Scientist: The target is a DNA nickase from Amycolatopsis: MAAPTRTDLITVITDDHRDVERVFAELESEPGAGDRKDVVDHVIAELVRHSVAEEQLVYRAAREHLDDGDEIADHEIEKHAETEKLMKRLERESPGEPEYEELLGKLIADVRRHIRDEETGLLPRLREACSAGELDQLGERVLAAKKVAPSPRRRI
The starting design is a 65-residue minibinder: MSRRRRRRRRRARRRAEKLYIKVMFILKKLLREARRNGAPPEDIDEPFQLIAALVAEEVEEAMRQ

Folding the sequences together gives this model.
């Protein structure tokens, strides 16, 4: 019998965080790579998909299960909106300009901070407050959304 | 597949991702506003996921052209 696949909401979200960090590390280690804009635009697409899952599924669970869930959800959505301003600027601009690299560094820092805060605060609280069945169901919804998003760019 | 066809596919993929990003930002803004105006969570979440899936499907279809 095959081992169960871990698909609960927390695991799927955390896996997304590891994938995003892997791309960020690649960007930082290869600042002159010829495909830099393609890699940045792809990680932006992944962040947009990821933030959709957070706003519609993760933060809804927070509203439903945590006493301060509405405040948490509203605050995180505001942070998403601020980070999206950086994403929009980067999408329009090109590597090689000093401003592009400054914006990219700020995006990376903001996303890393968001990830750390979620993984040390909100996500552990949701794992404690939500049933395993609910987390499994929500995780399946995130995975379904990932299957219809644009395919990840292949690394060269 | 020829080198010319692979370049065309790569350019189409970039345009598709750019479109996906723009449409999803617009959709997120609209649905955030609906939630702020009191729309019940169930009225927001399922339609949003459906719309996101339809957008992604159109993007993938465009990439096949």
């Amino acid at each position: 019998m095959a081992a169960p696949t871990r698909t609960d909401l927390i695991t799927v979200i955390t896996d997304d965080h590891r994938d995003v960090e892997r791309v960020f590390a690649e960007l930082e280690s290869e600042p002159g790579a010829g495909d830099r804009k393609d890699v940045v635009d792809h990680v932006i697409a992944e962040l947009v998909r990821h933030s959709v899952a957070e706003e519609q599924l993760v933060y809804r669970a927070a509203r439903e299960h945590l006493d301060d869930g509405d405040e948490i959800a509203d605050h995180e959505i505001e942070k998403h909106a601020e980070t999206e301003k950086l994403m929009k600027r980067l999408e329009r601009e090109s590597p090689g300009e000093p401003e592009y690299e400054e914006l990219l560094g700020k995006l990376i820092a903001d996303v890393r901070r968001h990830i750390r805060d979620e993984e040390t605060g909100l996500l552990p609280r949701l794992r404690e407050a939500c049933s395993a069945g609910e987390l499994d169901q929500l995780g399946e919804r995130v995975l379904a959304a990932k299957k219809v998003a644009p395919s990840p760019r292949r690394r060269i | 597949m020829s080198r010319r066809r692979r370049r065309r596919r790569r350019r189409a993929r970039r345009r598709a991702e750019k479109l996906y990003i723009k449409v999803m930002f617009i959709l997120k803004k609209l649905l955030r506003e609906a939630r702020r105006n009191g729309a019940p969570p169930e009225d927001i979440d399922e339609p949003f996921q459906l719309i996101a899936a339809l957008v992604a499907e159109e993007v993938e279809e465009a990439m096949r052209q």
How does it sit?

Colleague: Its first helix lays I21, M24 and F25 over target I44, A45, V48 and V52, with salt bridges on either side. Its second reaches target Q56, R60 and V148. All structures and binding effects here come from computational prediction, not laboratory measurement. Each variant builds on the template, the best design so far.

Scientist: Does the binder substitution E60G weaken or strengthen the predicted association?

Colleague: It does neither. The glutamate only grazes target A149, P150 and S151, so glycine seems to sacrifice little. Neutral variants aren't carried forward.

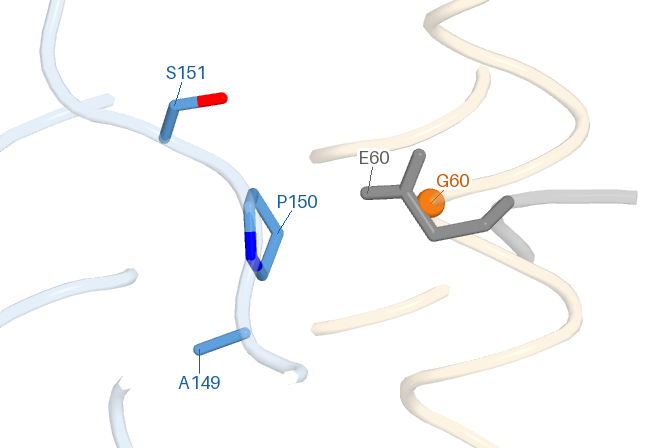
E60G, with the old residue gray, the new orange, and target A149, P150 and S151 blue. The close-ups each come from a single predicted structure, whose polar contacts are dashed; the description keeps to bonds found in a majority of the models.

Scientist: Does Y20H do anything to modelled binding?

Colleague: Yes, it weakens it, so the template keeps tyrosine. Histidine still meets target P150, but binder M24 loses target V52 and binder A56 loses target V148. The larger ring may help seat both helices.

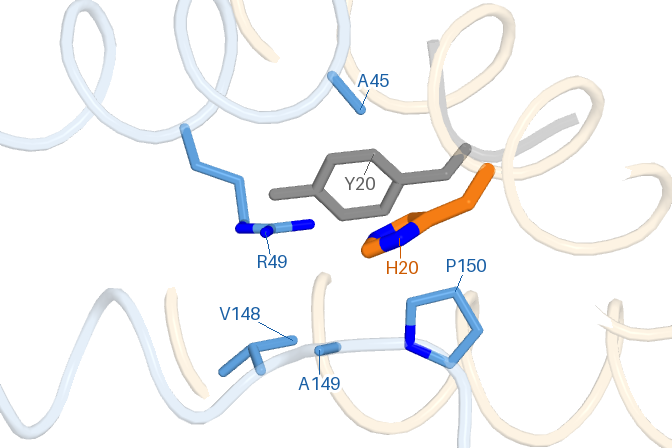
Y20H beside target R49, A149 and P150.

Scientist: Up, down or flat: how do R14H and F48N together affect predicted binding?

Colleague: Flat. Position 14 trades a salt bridge with target D38 for contact with D41. Position 48 loses target V52 and only skims Q56. The contacts don't explain why these losses are tolerated.

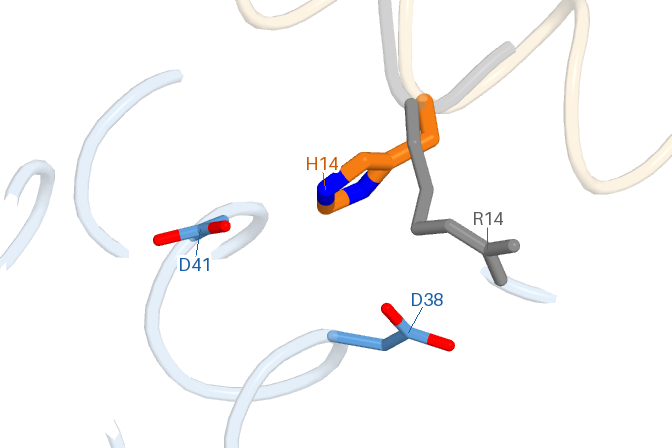
R14H beside target D38 and D41.

Scientist: Is R13Q with A56Q a gain-of-affinity variant?

Colleague: No, predicted affinity is about unchanged. Position 13 loses its hydrogen bond to the backbone of target S151, while glutamine at 56 rests against target V148 as alanine does.

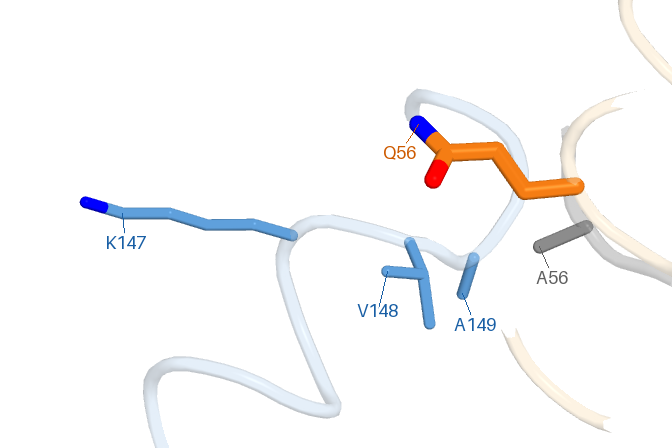
A56Q beside target K147, V148 and A149.

Scientist: Does K22D with D45E weaken or strengthen the computed association?

Colleague: Neither. Binder E45 keeps the salt bridge to target R60, adds one to R141 and touches Q56. Binder D22, however, puts negative charge near target E91, so the effects might cancel, or both be small.

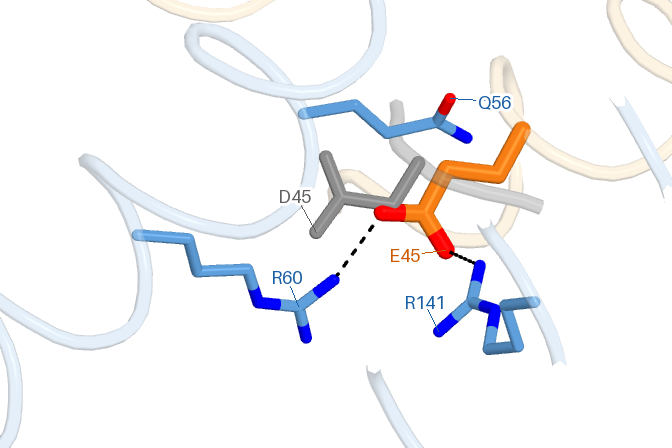
D45E beside target Q56, R60 and R141.

Scientist: Does K18R with Y20H change binding at all?

Colleague: Yes, it's predicted to weaken it. Position 18 loosens against target E91, position 20 leaves target P150, and binder M24 again loses target V52. That resembles Y20H alone, making histidine the likelier cause.

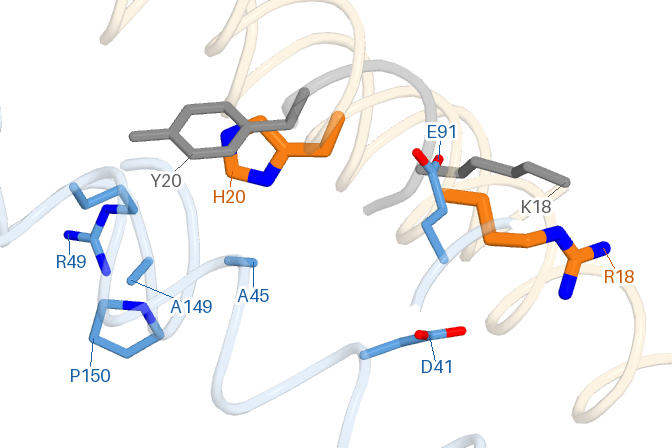
Y20H and K18R with target D41, R49, E91 and P150.

Scientist: Up, down or flat for K18N with I44L?

Colleague: Flat, as modelled. Binder N18 only brushes target E91, and binder L44 hardly reaches target Q56. Some packing is lost elsewhere, perhaps offset by a new salt bridge from binder K22 to target E91.

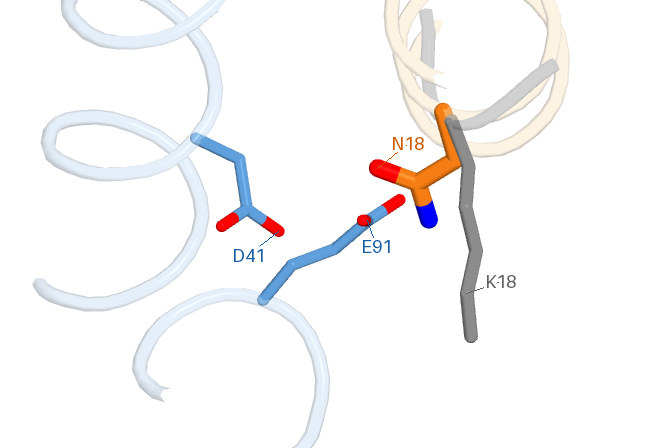
K18N beside target D41 and E91.

Scientist: Is K28L a gain-of-affinity substitution?

Colleague: Yes, predicted affinity improves, and this becomes the template. Lysine forms salt bridges with target E55 and E84 and a hydrogen bond with S51. Leucine gives those up to nestle against target S51, V52 and E55, while binder D45 gains a hydrogen bond to target Q56. Stripping water from a charge is costly, so a nonpolar side chain probably suits this edge of the hydrophobic patch better.

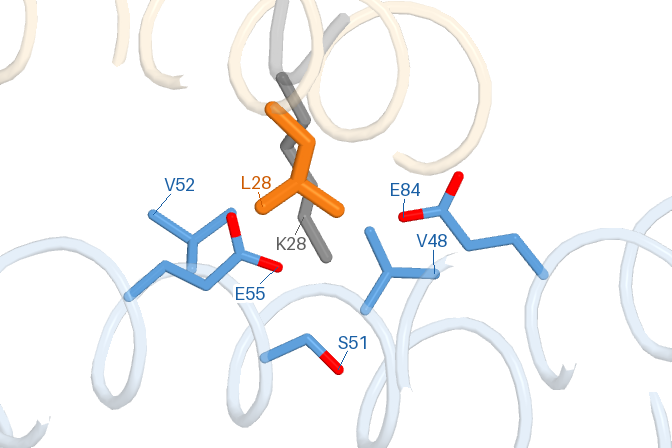
K28L among target S51, V52, E55 and E84.

Scientist: Does E17V with K18R weaken or strengthen the predicted association?

Colleague: It does neither. Valine gives up glutamate's hydrogen bond to target H42 and touches D41 instead. Arginine preserves the salt bridge that lysine makes with target E91 in this template.

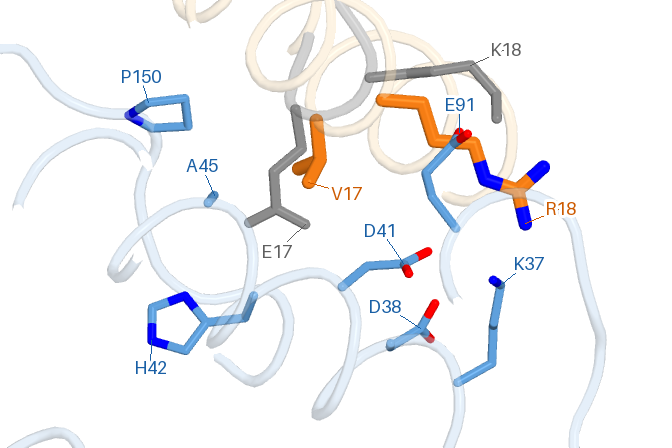
E17V and K18R with target D41, H42 and E91.

Scientist: Do R6M and L31A together do anything to binding?

Colleague: Yes, they weaken it in the prediction. Position 6 loses only a faint contact with target R153, but alanine at 31 no longer reaches target E55 and Q56, and the binder shifts. Leucine's bulk may brace the interface, though neither substitution is isolated.

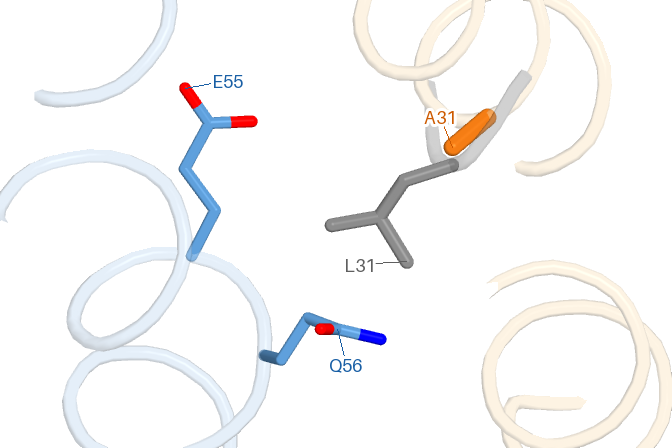
L31A beside target E55 and Q56.

Scientist: Does R10K send computed binding up, down or leave it flat?

Colleague: Flat. Arginine skims target R153, whereas lysine forms a salt bridge with target D38. Such peripheral pairs often add little because water competes for them.

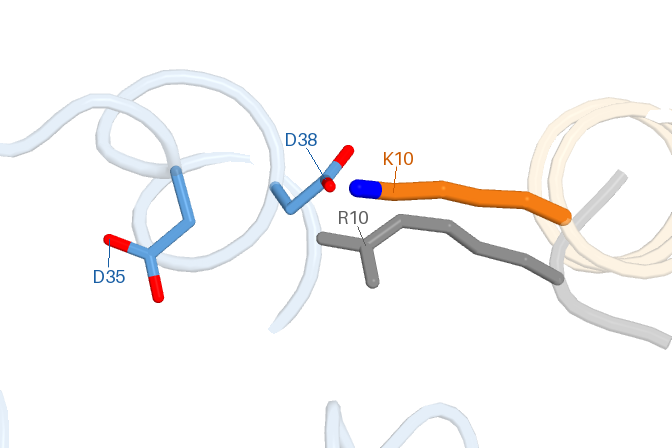
R10K beside target D35 and D38.

Scientist: Does F25Y with A52H gain affinity?

Colleague: Yes, modelled affinity improves, and both join the template. Tyrosine keeps the ring against target V48, E84 and K88, loses M87, and hydrogen-bonds to E91. Histidine reaches target A145, where alanine has no lasting contact. Either or both could be responsible.

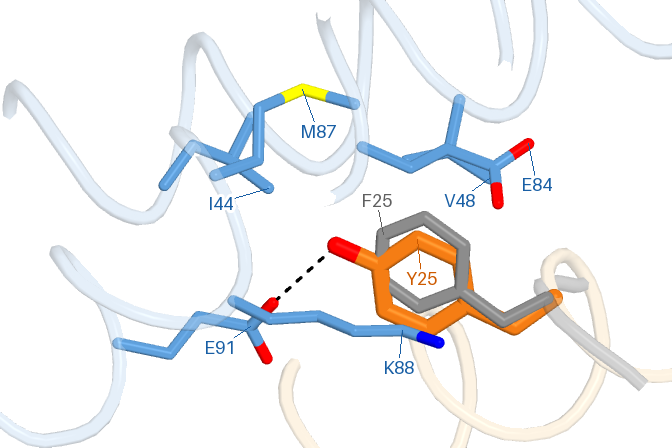
F25Y among target V48, E84, K88 and E91.

Scientist: Does E17P with Y20K weaken or strengthen the association?

Colleague: It's predicted to weaken it greatly. Position 17 loses target H42 and A45, position 20 loses target R49, A149 and P150, and the binder moves. Proline may distort the helix, and lysine probably can't replace the ring's broad surface.

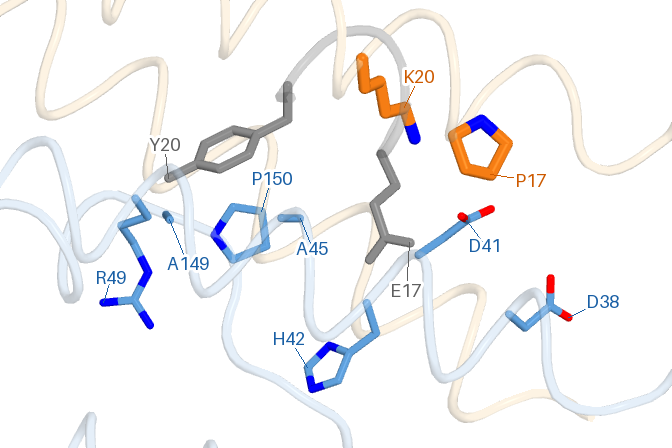
E17P and Y20K with target H42, A45, R49 and P150.

Scientist: Does K22D alone do anything to predicted binding?

Colleague: Not really, it's neutral. Lysine has no stable target contact here, and aspartate's like charge near target E91 appears tolerable.

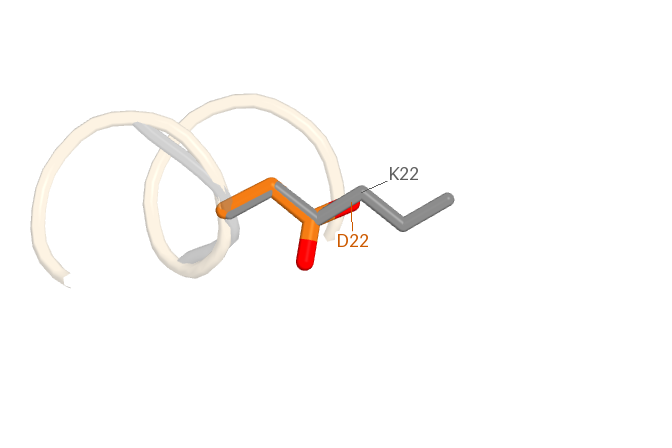
K22D, with no target residue near enough to draw.

Scientist: Up, down or flat for R13N with Y20H?

Colleague: Sharply down, in the prediction. Position 13 has no lasting contact either way. Histidine retains target R49 but loses A149 and P150, and binder I21 loses target I44, again suggesting that tyrosine matters.

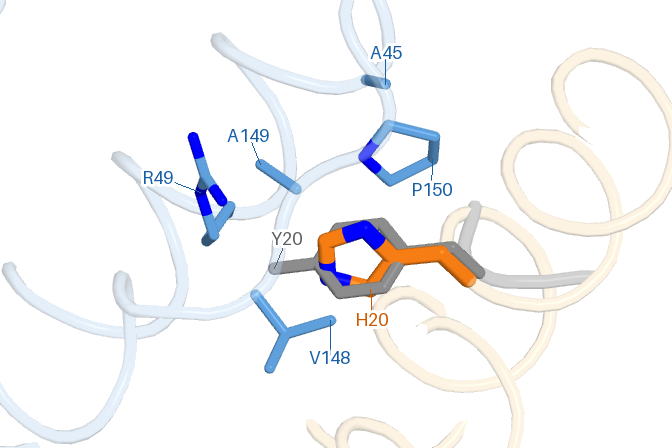
Y20H near target R49, A149 and P150.

Scientist: Is R13N with F48V a gain-of-affinity variant?

Colleague: Yes, computed affinity improves, making this the template. Position 13 still has no lasting contact. Valine keeps target Q56 but releases V52, which binder L31 now touches. The smaller side chain might let the helices settle, though R13N could also contribute.

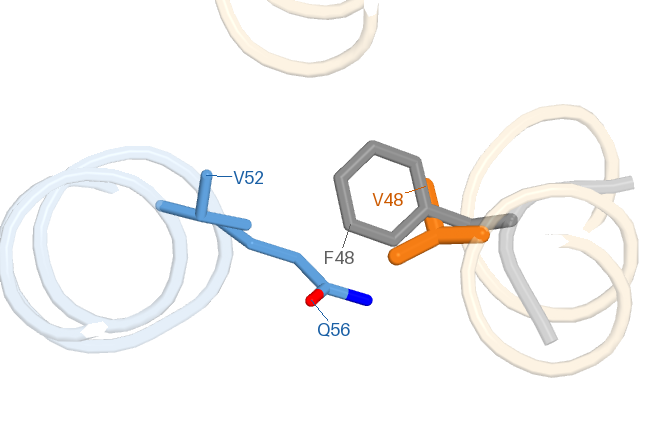
F48V beside target V52 and Q56.

Scientist: Does A16V with Y20H weaken or strengthen the modelled association?

Colleague: It weakens it greatly. Neither residue at 16 engages the target. Histidine loses target A149 and P150 and only grazes R49, while binder L31 loses target V52 and binder D45 its hydrogen bond to target Q56. Removing tyrosine is again the likely cause.

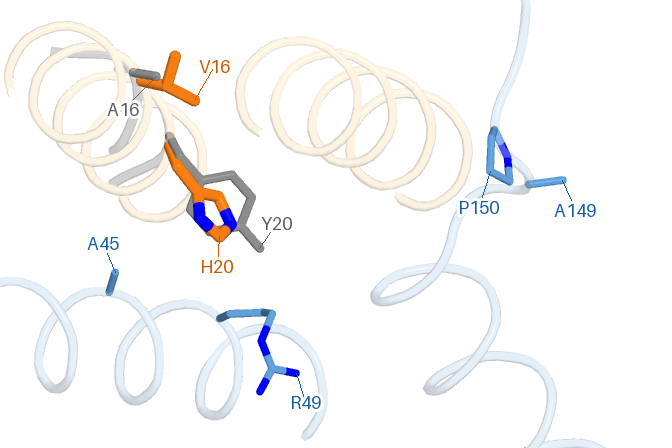
Y20H and A16V with target A45, R49, A149 and P150.

Scientist: Does P41D affect binding at all?

Colleague: Not really, it's predicted to be neutral. Aspartate keeps proline's contact with target R60 and adds a salt bridge, perhaps redundant because binder D45 already pairs with that arginine.

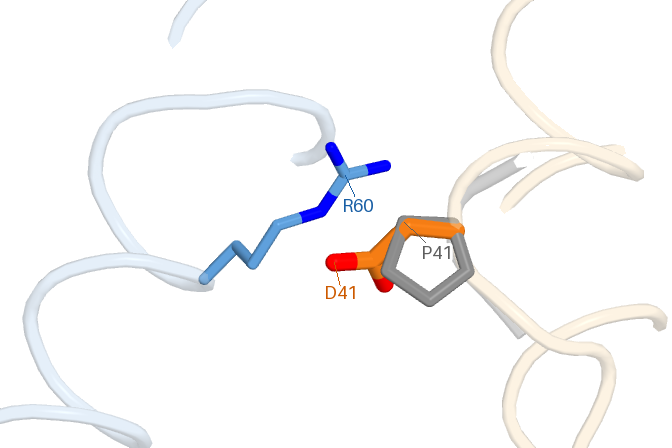
P41D beside target R60.

Scientist: Which design is best overall?

Colleague: The one carrying R13N, F25Y, K28L, F48V and A52H. It fares far better than the start in the predictions, with a confidently modelled interface: MSRRRRRRRRRANRRAEKLYIKVMYILLKLLREARRNGAPPEDIDEPVQLIHALVAEEVEEAMRQ

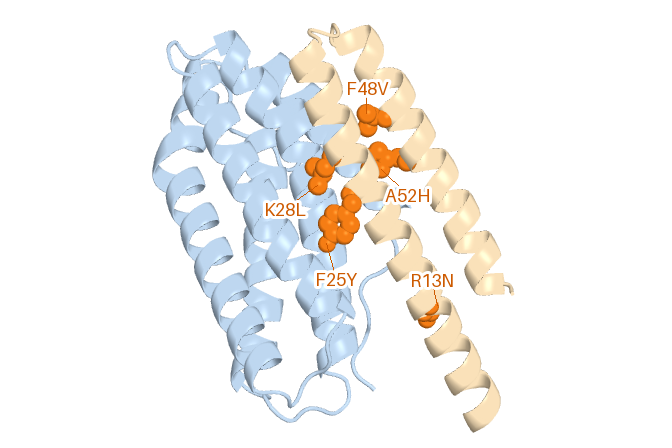
The final complex, with the target pale blue, the binder pale orange and substituted side chains as orange spheres.

Scientist: So what does this target want from a binder?

Colleague: The predictions favor a nonpolar core, with binder I21, M24, L27, L28 and L31 covering the target helix around I44, V48 and V52. Leucine beats lysine at 28 despite the lost salt bridges. They also favor tyrosine at binder position 20, spanning target R49, A149 and P150. Binder Y25 with H52, and V48 with N13, are supported only as pairs.

Around that core, binder R14 pairs with target D38, binder R32 with target E55 and E84, and binder D45 with target R60 and R141. Extra peripheral salt bridges bring no clear predicted gain. On the binder, avoid histidine at 20, and be wary of lysine there, proline at 17 and alanine at 31, each part of a pair predicted to bind more weakly.